The target was the regulator of ribonuclease activity B domain-containing protein from Paenibacillus.

Target sequence: MTKYLLIVCLLSLLIGCNNTKENQSVVNVTNNKMILEQYFYSSNEEDLRELSERLKKDGYGINDFKSYELRGETEWYFYSSKEVTEDEINQEDIKSENYAKEYNVGYDGHGFPLE

Starting binder sequence: NEEILEEARIIEERMRLIEENRARSEPEKIEQIFWTYYPELNTYILYRVLYNKETGEATVIKLKEEKAPQ

Backbone model:
Amino acid sequence: MTKYLLIVCLLSLLIGCNNTKENQSVVNVTNNKMILEQYFYSSNEEDLRELSERLKKDGYGINDFKSYELRGETEWYFYSSKEVTEDEINQEDIKSENYAKEYNVGYDGHGFPLE
Amino acid sequence: NEEILEEARIIEERMRLIEENRARSEPEKIEQIFWTYYPELNTYILYRVLYNKETGEATVIKLKEEKAPQ
Repeated sequence: MTKYLLIVCLLSLLIGCNNTKENQSVVNVTNNKMILEQYFYSSNEEDLRELSERLKKDGYGINDFKSYELRGETEWYFYSSKEVTEDEINQEDIKSENYAKEYNVGYDGHGFPLE
Repeated sequence: NEEILEEARIIEERMRLIEENRARSEPEKIEQIFWTYYPELNTYILYRVLYNKETGEATVIKLKEEKAPQ
């Protein structure tokens, strides 16, 4: 149940970048706190490390700064963590896309424990 | 459409590699579910990632995908 409400909320808010519509009926289901994780990656370690330092200064936990080999190329990643309520997730995704754009890194979405 | 499928394969492979690394540092988490927006696809994909602690392998399952509006 909760994951479908998150999906709907995320889609609605992303759609509304140039729209001022409200989706009030979905927003009021629950305000439970959860740990939101958000994934960033880059082939440029220095760019990614600069983002990780900025997010740390902005109050995020920073985890798992490591590398892997993808199709013969080395990439680095980390994920951030922050305690949020359900209605804050869309704002955090928008912020993370903007962080990634500012630092020229990839944003791979978010995760959190379900059940 | 071949390019879209190839981009999706790269994304899934990246997530598998990341989850393998994470699982080594967080062995108590064997299942995770997350959304990812892929600008190249203009698509939201919901994944379920299962990690097998005995083999060290991650399994990526696509639960849902939805096209983002323009």

All structures and binding outcomes described here were computational predictions, and none was measured in an experiment.

## Trial 1: Positions 26 and 32

E26W/Q32M was predicted to bind more weakly than the starting design. Neither of the binder's original residues, Glu26 in a loop or Gln32 in the first strand, had a steady contact with the target. The variant could not be placed reliably, so the contacts did not explain the loss. The starting design remained the current lead.

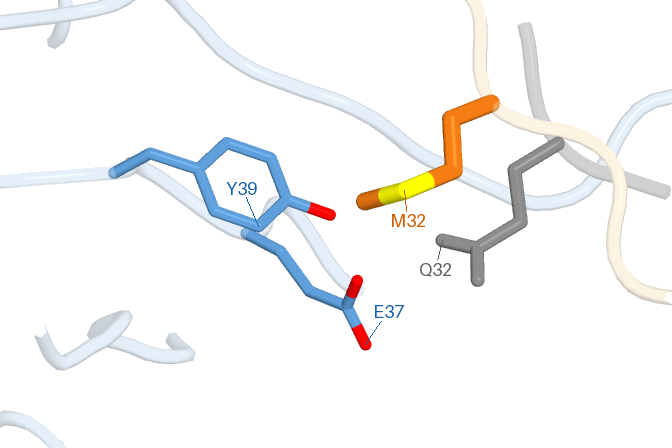
Q32M overlaid on the earlier pose, with the old side chain in gray, the new one in orange and target Glu37 and Tyr39 in blue. Here and below, any dashes link polar atoms that lie close in one sampled model; the description keeps to bonds found in a majority of the models.

## Trial 2: Position 29

K29R left predicted binding essentially unchanged and was not kept. The binder's loop lysine had no steady partner, and arginine, also positive, only grazed target Pro113. Elsewhere, gains and losses may have balanced: binder Ile18 and Pro39 gained packing against target Tyr39 and Tyr107, respectively, while binder Asn21 lost its hydrogen bond to the target's Ser67 backbone and binder Trp35 left target Leu10.

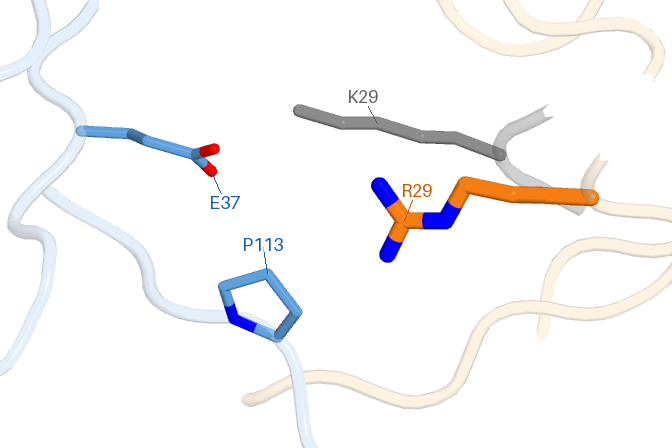
K29R beside target Glu37 and Pro113.

## Trial 3: Positions 9 and 22

R9Q/R22E was computed to be unfavorable. In the binder's first helix, Arg9 had only brushed target Arg71, whereas Arg22 had formed a salt bridge with target Glu37, hydrogen-bonded to Tyr39 and rested against Tyr79. The variant had no dependable pose. Repulsion between the new glutamate and target Glu37 was a plausible cause, although the two substitutions were not separated.

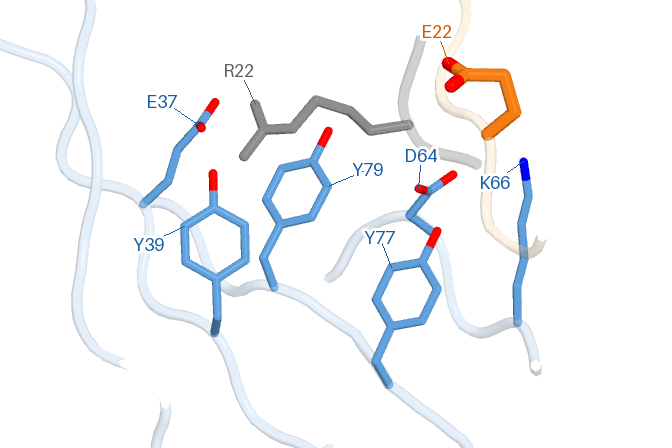
R22E overlaid on the earlier pose, with target Glu37, Tyr39 and Tyr79.

## Trial 4: Positions 14 and 34

The R14L/F34Q variant was predicted to bind more weakly. Binder Arg14 had extended from the helix across target Tyr41, Tyr68 and Leu70 and paired with Glu75, while binder Phe34, in the first strand, had no steady partner. Leucine could offer a hydrophobic surface but no salt bridge. That may have mattered, but the new binding geometry was uncertain and the strand substitution could also have contributed.

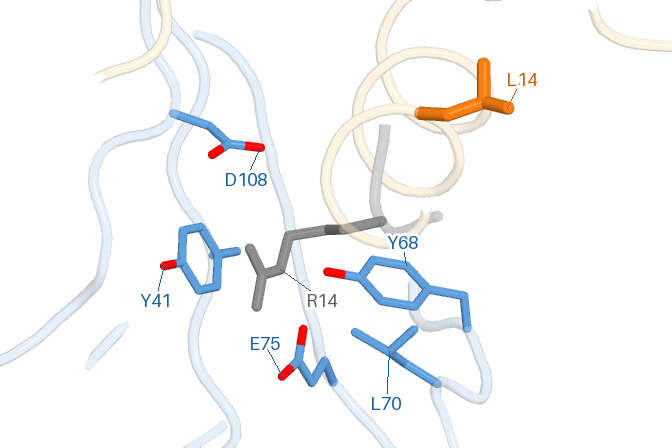
R14L overlaid on the earlier pose, with target Tyr41, Tyr68, Leu70 and Glu75.

## Trial 5: Positions 15 and 19

M15F/E19D was computed to be unfavorable. On the binder helix, Met15 had made no consistent contact and Glu19 had scarcely reached target Tyr39. With a rigid ring at one position and a shorter acid at the other, the binder had no reliable placement, a result these sparse contacts did not explain.

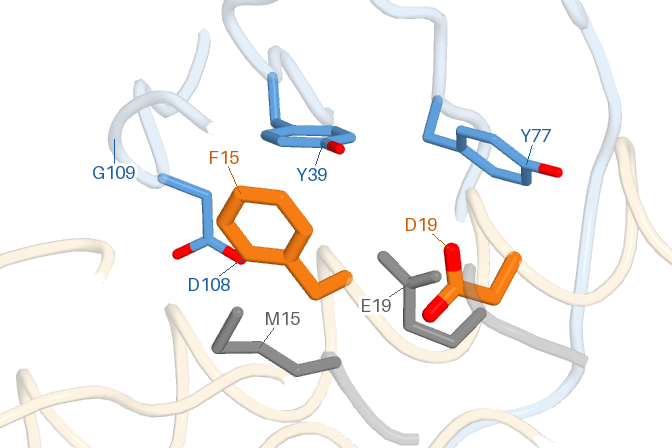
M15F/E19D overlaid on the earlier pose, with target Tyr39, Tyr77, Asp108 and Gly109.

## Trial 6: Positions 13 and 34

With E13A/F34M, the binder was predicted to bind more weakly. Its helix residue Glu13 had lain against target Leu70 and formed a salt bridge with target Arg71, and alanine had neither the reach nor the charge to do the same. No clear pose emerged. Binder Phe34 had lacked a steady contact, but an effect of replacing it could not be excluded.

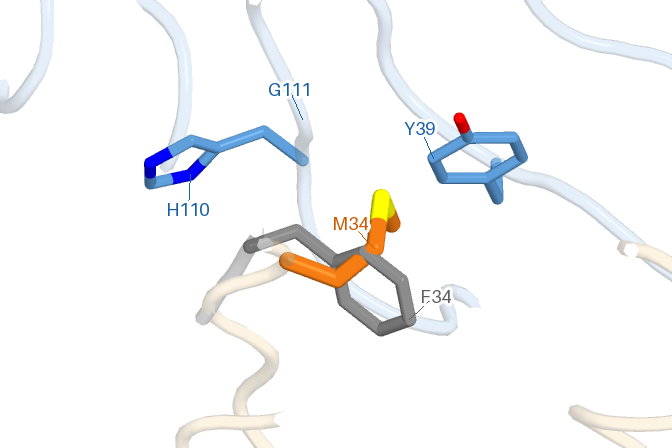
F34M overlaid on the earlier pose, with target Tyr39, His110 and Gly111.

## Trial 7: Positions 11 and 39

I11R/P39K was predicted to bind more tightly and became the current lead. Neither original residue had engaged the target steadily. In the binder helix, Arg11 now packed against target Asp108, formed a salt bridge with it and hydrogen-bonded to its backbone. In a binder loop, Lys39 paired with target Glu97.

The pose shifted, bringing binder Tyr44 against target Phe112 and taking binder Trp35 away from target Leu10. Both new positive charges had found acidic partners, which suggested charge complementarity as the source of the gain, though their separate shares were unknown.

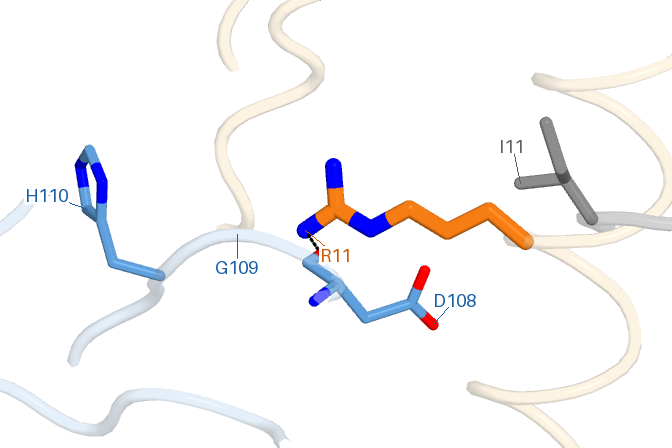
I11R beside target Asp108, Gly109 and His110.

## Trial 8: Positions 14 and 35

R14L/W35F was predicted to bind far more weakly than the current lead. Binder Arg14 had by now paired with both Glu75 and Asp108 of the target, and leucine could maintain neither salt bridge. Binder Trp35, in the first strand, had packed against target Leu114 and shared a backbone hydrogen bond with target Phe112. The variant could not be positioned with confidence; the missing charge, the smaller ring or both may have been responsible.

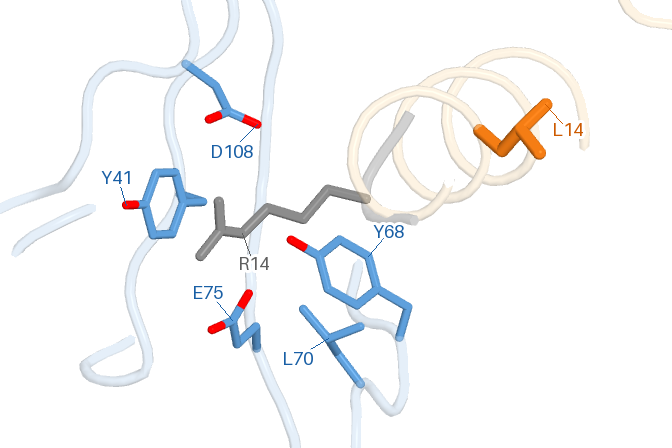
R14L overlaid on the earlier pose, with target Tyr41, Tyr68, Glu75 and Asp108.

## Trial 9: Positions 13 and 22

E13D/R22P was computed to be strongly unfavorable, and no reliable complex was obtained. Aspartate kept the charge of binder Glu13 but shortened its reach toward target Arg71. Proline removed the arginine that had met target Glu37 and Tyr79 and, lacking a backbone amide hydrogen, may also have disturbed the helix.

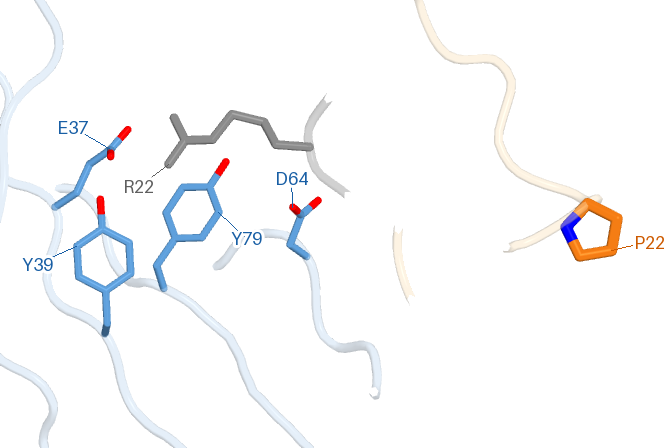
R22P overlaid on the earlier pose, with target Glu37, Tyr39, Asp64 and Tyr79.

## Trial 10: Position 11

The single substitution R11E gave a binder predicted to bind far more weakly. Binder Arg11 had engaged both the side chain and the backbone of target Asp108, whereas the glutamate variant had no well-defined pose. Placing two acids together probably turned attraction into repulsion. This isolated the sensitivity of position 11, but a charge reversal could not show how much arginine had gained over the original isoleucine.

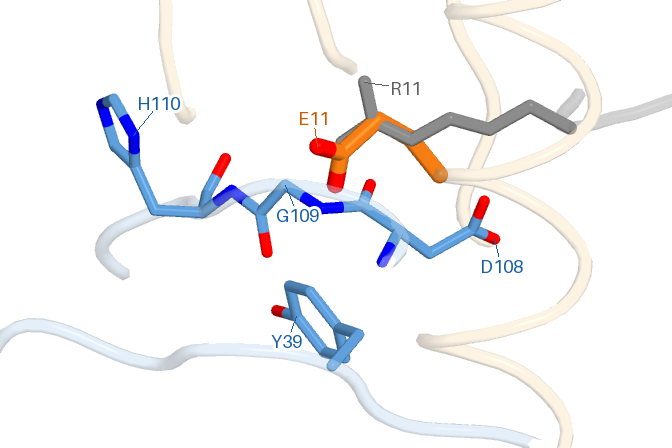
R11E overlaid on the earlier pose, with target Tyr39, Asp108, Gly109 and His110.

## Trial 11: Positions 17 and 22

L17Y/R22N was computed to be highly unfavorable. Leu17 of the binder helix had nestled against target Tyr68 and Leu70, where a larger, more polar tyrosine may have fitted poorly. Asparagine, short and neutral, could not reproduce the salt bridge from binder Arg22 to target Glu37. The variant's placement was uncertain, and either change could have accounted for the loss.

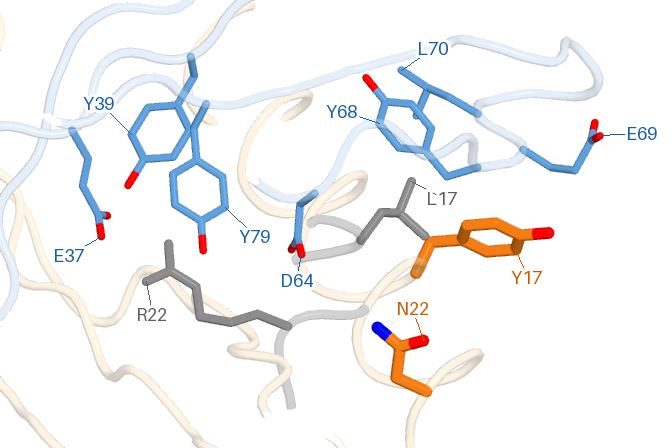
L17Y/R22N overlaid on the earlier pose, with target Glu37, Tyr68, Leu70 and Tyr79.

## Trial 12: Positions 14 and 21

The R14N/N21F variant was predicted to bind much more weakly. It gave up the long, charged side chain that had linked binder position 14 to target Glu75 and Asp108. Farther along the helix, Asn21 had touched target Lys66 and hydrogen-bonded to target Tyr77 and the Ser67 backbone, bonds a phenylalanine side chain could not form. Without a trustworthy pose, the loss of these polar interactions remained only a likely explanation.

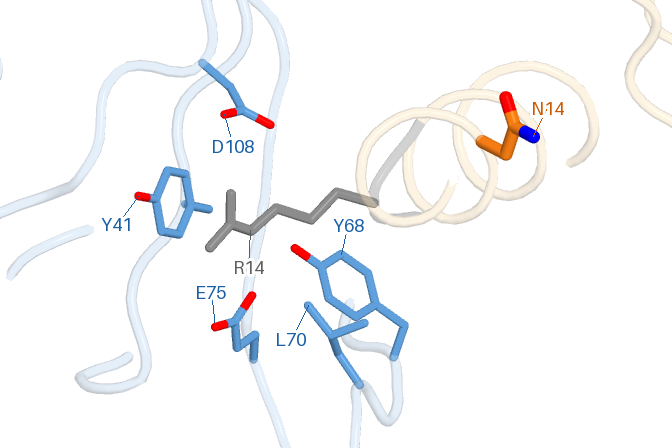
R14N overlaid on the earlier pose, with target Tyr41, Tyr68, Glu75 and Asp108.

## Trial 13: Positions 6 and 22

E6D/R22E was computed to be strongly unfavorable. The pair altered salt bridges at opposite ends of the binder helix, shortening the acid that had met target Arg71 and reversing the charge facing target Glu37. No dependable pose resulted. Every variant lacking binder Arg22 had fared worse, which suggested a need for arginine there, although each had carried a second substitution.

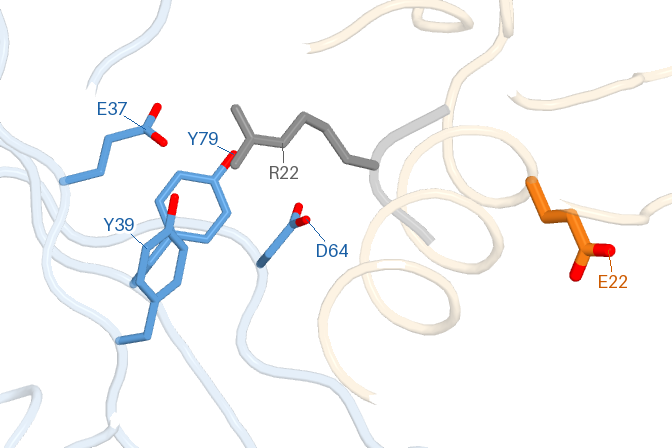
R22E overlaid on the earlier pose, with target Glu37, Tyr39, Asp64 and Tyr79.

## Trial 14: Positions 15 and 33

M15W/I33Y was computed to be favorable, and both substitutions joined the current lead. Binder Trp15 lay against target Tyr39, as methionine had in the preceding lead. In the first strand, Tyr33 retained isoleucine's packing and backbone hydrogen bond with target Leu114.

The contacts changed elsewhere as the pose shifted. Binder Ile18 exchanged target Tyr68 for Tyr79, binder Arg22 gained a hydrogen bond to that same Tyr79, and binder Gln32 met target Pro113. The larger aromatic side chains may have seated the binder better, but neither could be credited alone.

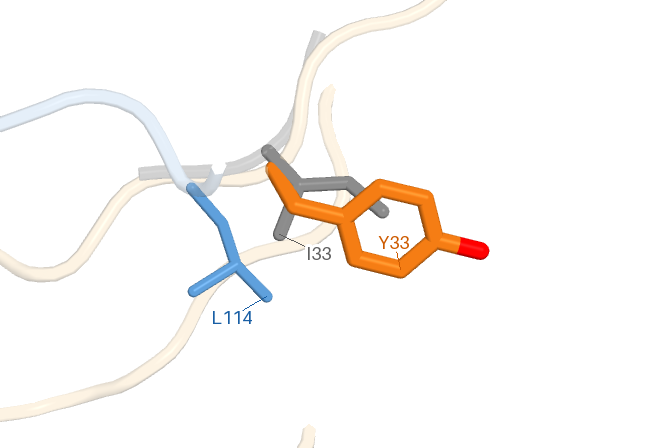
I33Y beside target Leu114, with the old binder overlaid on the new pose.

## Trial 15: Positions 20 and 65

E20S/E65D was predicted to bind far more weakly. Binder position 20, in the helix, and position 65, in the third strand, had no steady target contact before or after the change. The interface contacts therefore left this large loss unexplained.

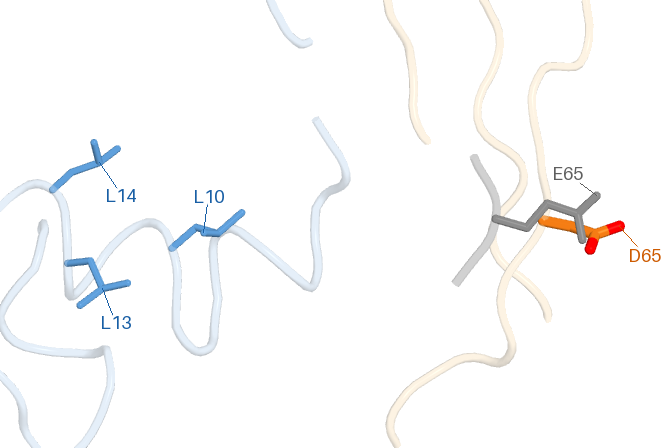
E65D with target Leu10, Leu13 and Leu14.

## Trial 16: Position 21

N21H was computed to be unfavorable. In the current lead, binder Asn21 had packed against target Lys66 and Tyr77 and hydrogen-bonded to the latter. Histidine still touched Tyr77 and gained a hydrogen bond to the target's Ser67 backbone, but lost the Tyr77 bond and the Lys66 contact. As the pose moved, binder Ile18 and Trp35 lost their packing against target Tyr79 and Phe112, respectively. The compact amide appeared to suit this site better than a ring.

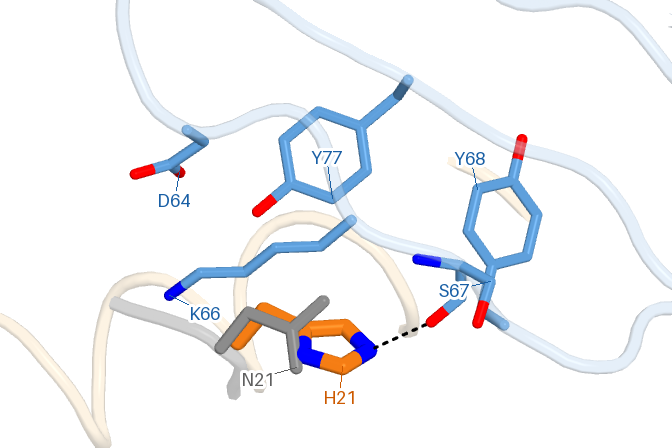
N21H beside target Lys66, Ser67 and Tyr77.

## Trial 17: Position 34

With F34L, the binder was predicted to bind more weakly. Its Phe34, which had no steady partner at the start, had come to rest against target Phe112 and Pro113. Leucine kept both partners, but the pose shifted and binder Ile18 lost contact with target Tyr79. The broad aromatic ring may have supported the overall fit better than a smaller, branched side chain.

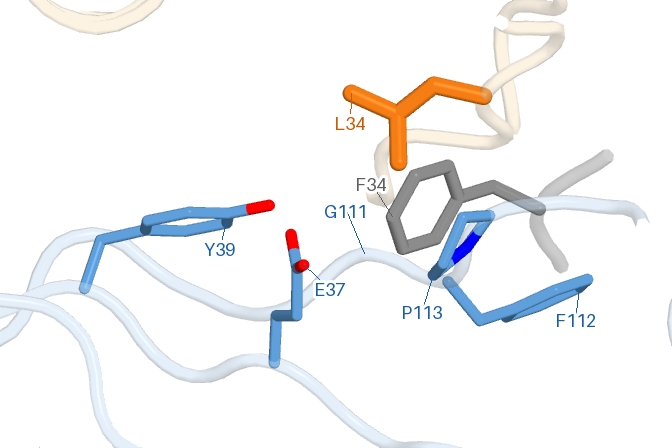
F34L beside target Gly111, Phe112 and Pro113.

## Trial 18: Position 12

E12F was computed to be highly unfavorable. It replaced an acid on the binder helix with a hydrophobic ring, and the variant could not be placed reliably. Because Glu12 had no steady partner on the target, the contacts offered no explanation.

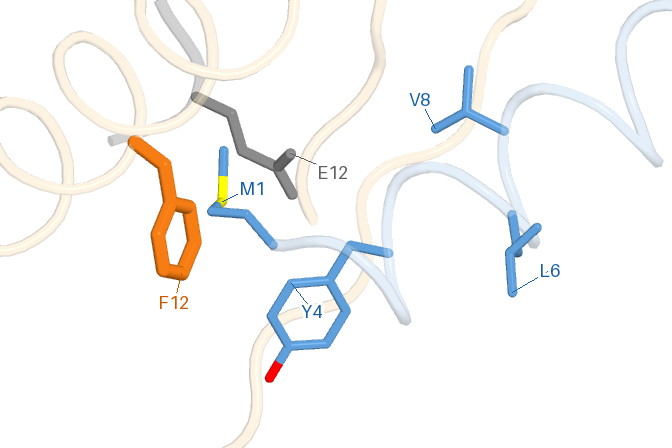
E12F with target Met1, Tyr4, Leu6 and Val8.

## Trial 19: Position 36

T36L was predicted to bind more tightly and was kept. In the binder's first strand, Thr36 had only skimmed target His110 and Gly111, whereas leucine packed against target Tyr39. The longer, nonpolar side chain probably suited that aromatic surface better. The pose also shifted, allowing binder Tyr33 to lie against target Lys21 and Glu22 and hydrogen-bond to the latter, so part of the benefit may have been indirect.

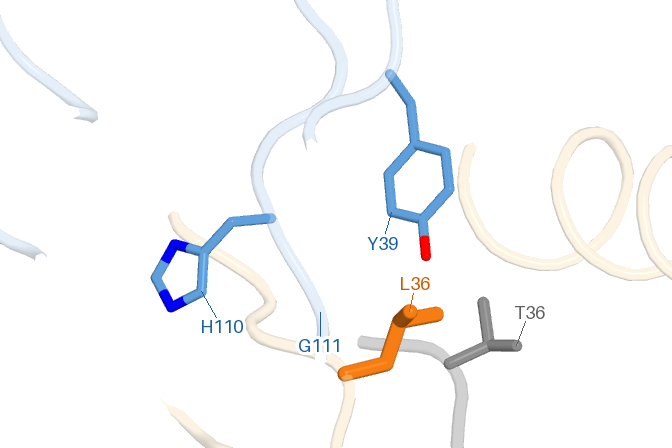
T36L beside target Tyr39, His110 and Gly111.

## The final design

The best design carried I11R/M15W/I33Y/T36L/P39K and was predicted to bind far more tightly than the starting design, with a confidently modelled interface.

Final binder sequence: NEEILEEARIREERWRLIEENRARSEPEKIEQYFWLYYKELNTYILYRVLYNKETGEATVIKLKEEKAPQ

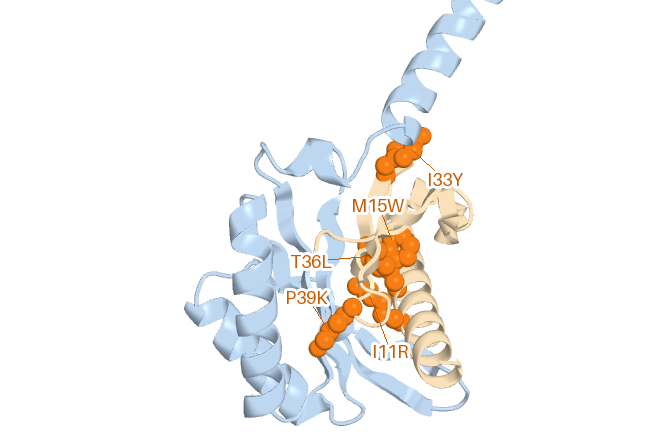
The final complex, with the target in pale blue, the binder in pale orange and the substituted side chains as orange spheres.

The predictions favored a binder helix whose long, charged side chains complemented the target: Glu6 and Glu13 for target Arg71, Arg11 for target Asp108, Arg14 for target Glu75 and Asp108, and Arg22 for target Glu37. Binder Lys39 added a salt bridge from a loop to target Glu97. Among the helix charges, hydrophobic Trp15, Leu17 and Ile18 covered the target's Tyr39, Tyr68, Leu70, Tyr77 and Tyr79, while the small amide of binder Asn21 hydrogen-bonded to target Tyr77.

In the binder's first strand, the predictions favored aromatic residues at positions 33 to 35 and a leucine at 36 that reached target Tyr39. Binder Tyr33, Trp35 and Tyr37 paired backbone to backbone with target Leu114, Phe112 and His110, respectively. Binder Tyr44, Leu63, Lys64 and Glu66, which were never varied, added contacts in the target's Glu22 to Val26 segment.

The predictions disfavored an acid at binder position 11, histidine at 21 and leucine at 34, as well as every pair of substitutions that replaced Glu13, Arg14 or Arg22. They also strongly disfavored E12F and E20S/E65D, so a position without a target contact was not necessarily free to change.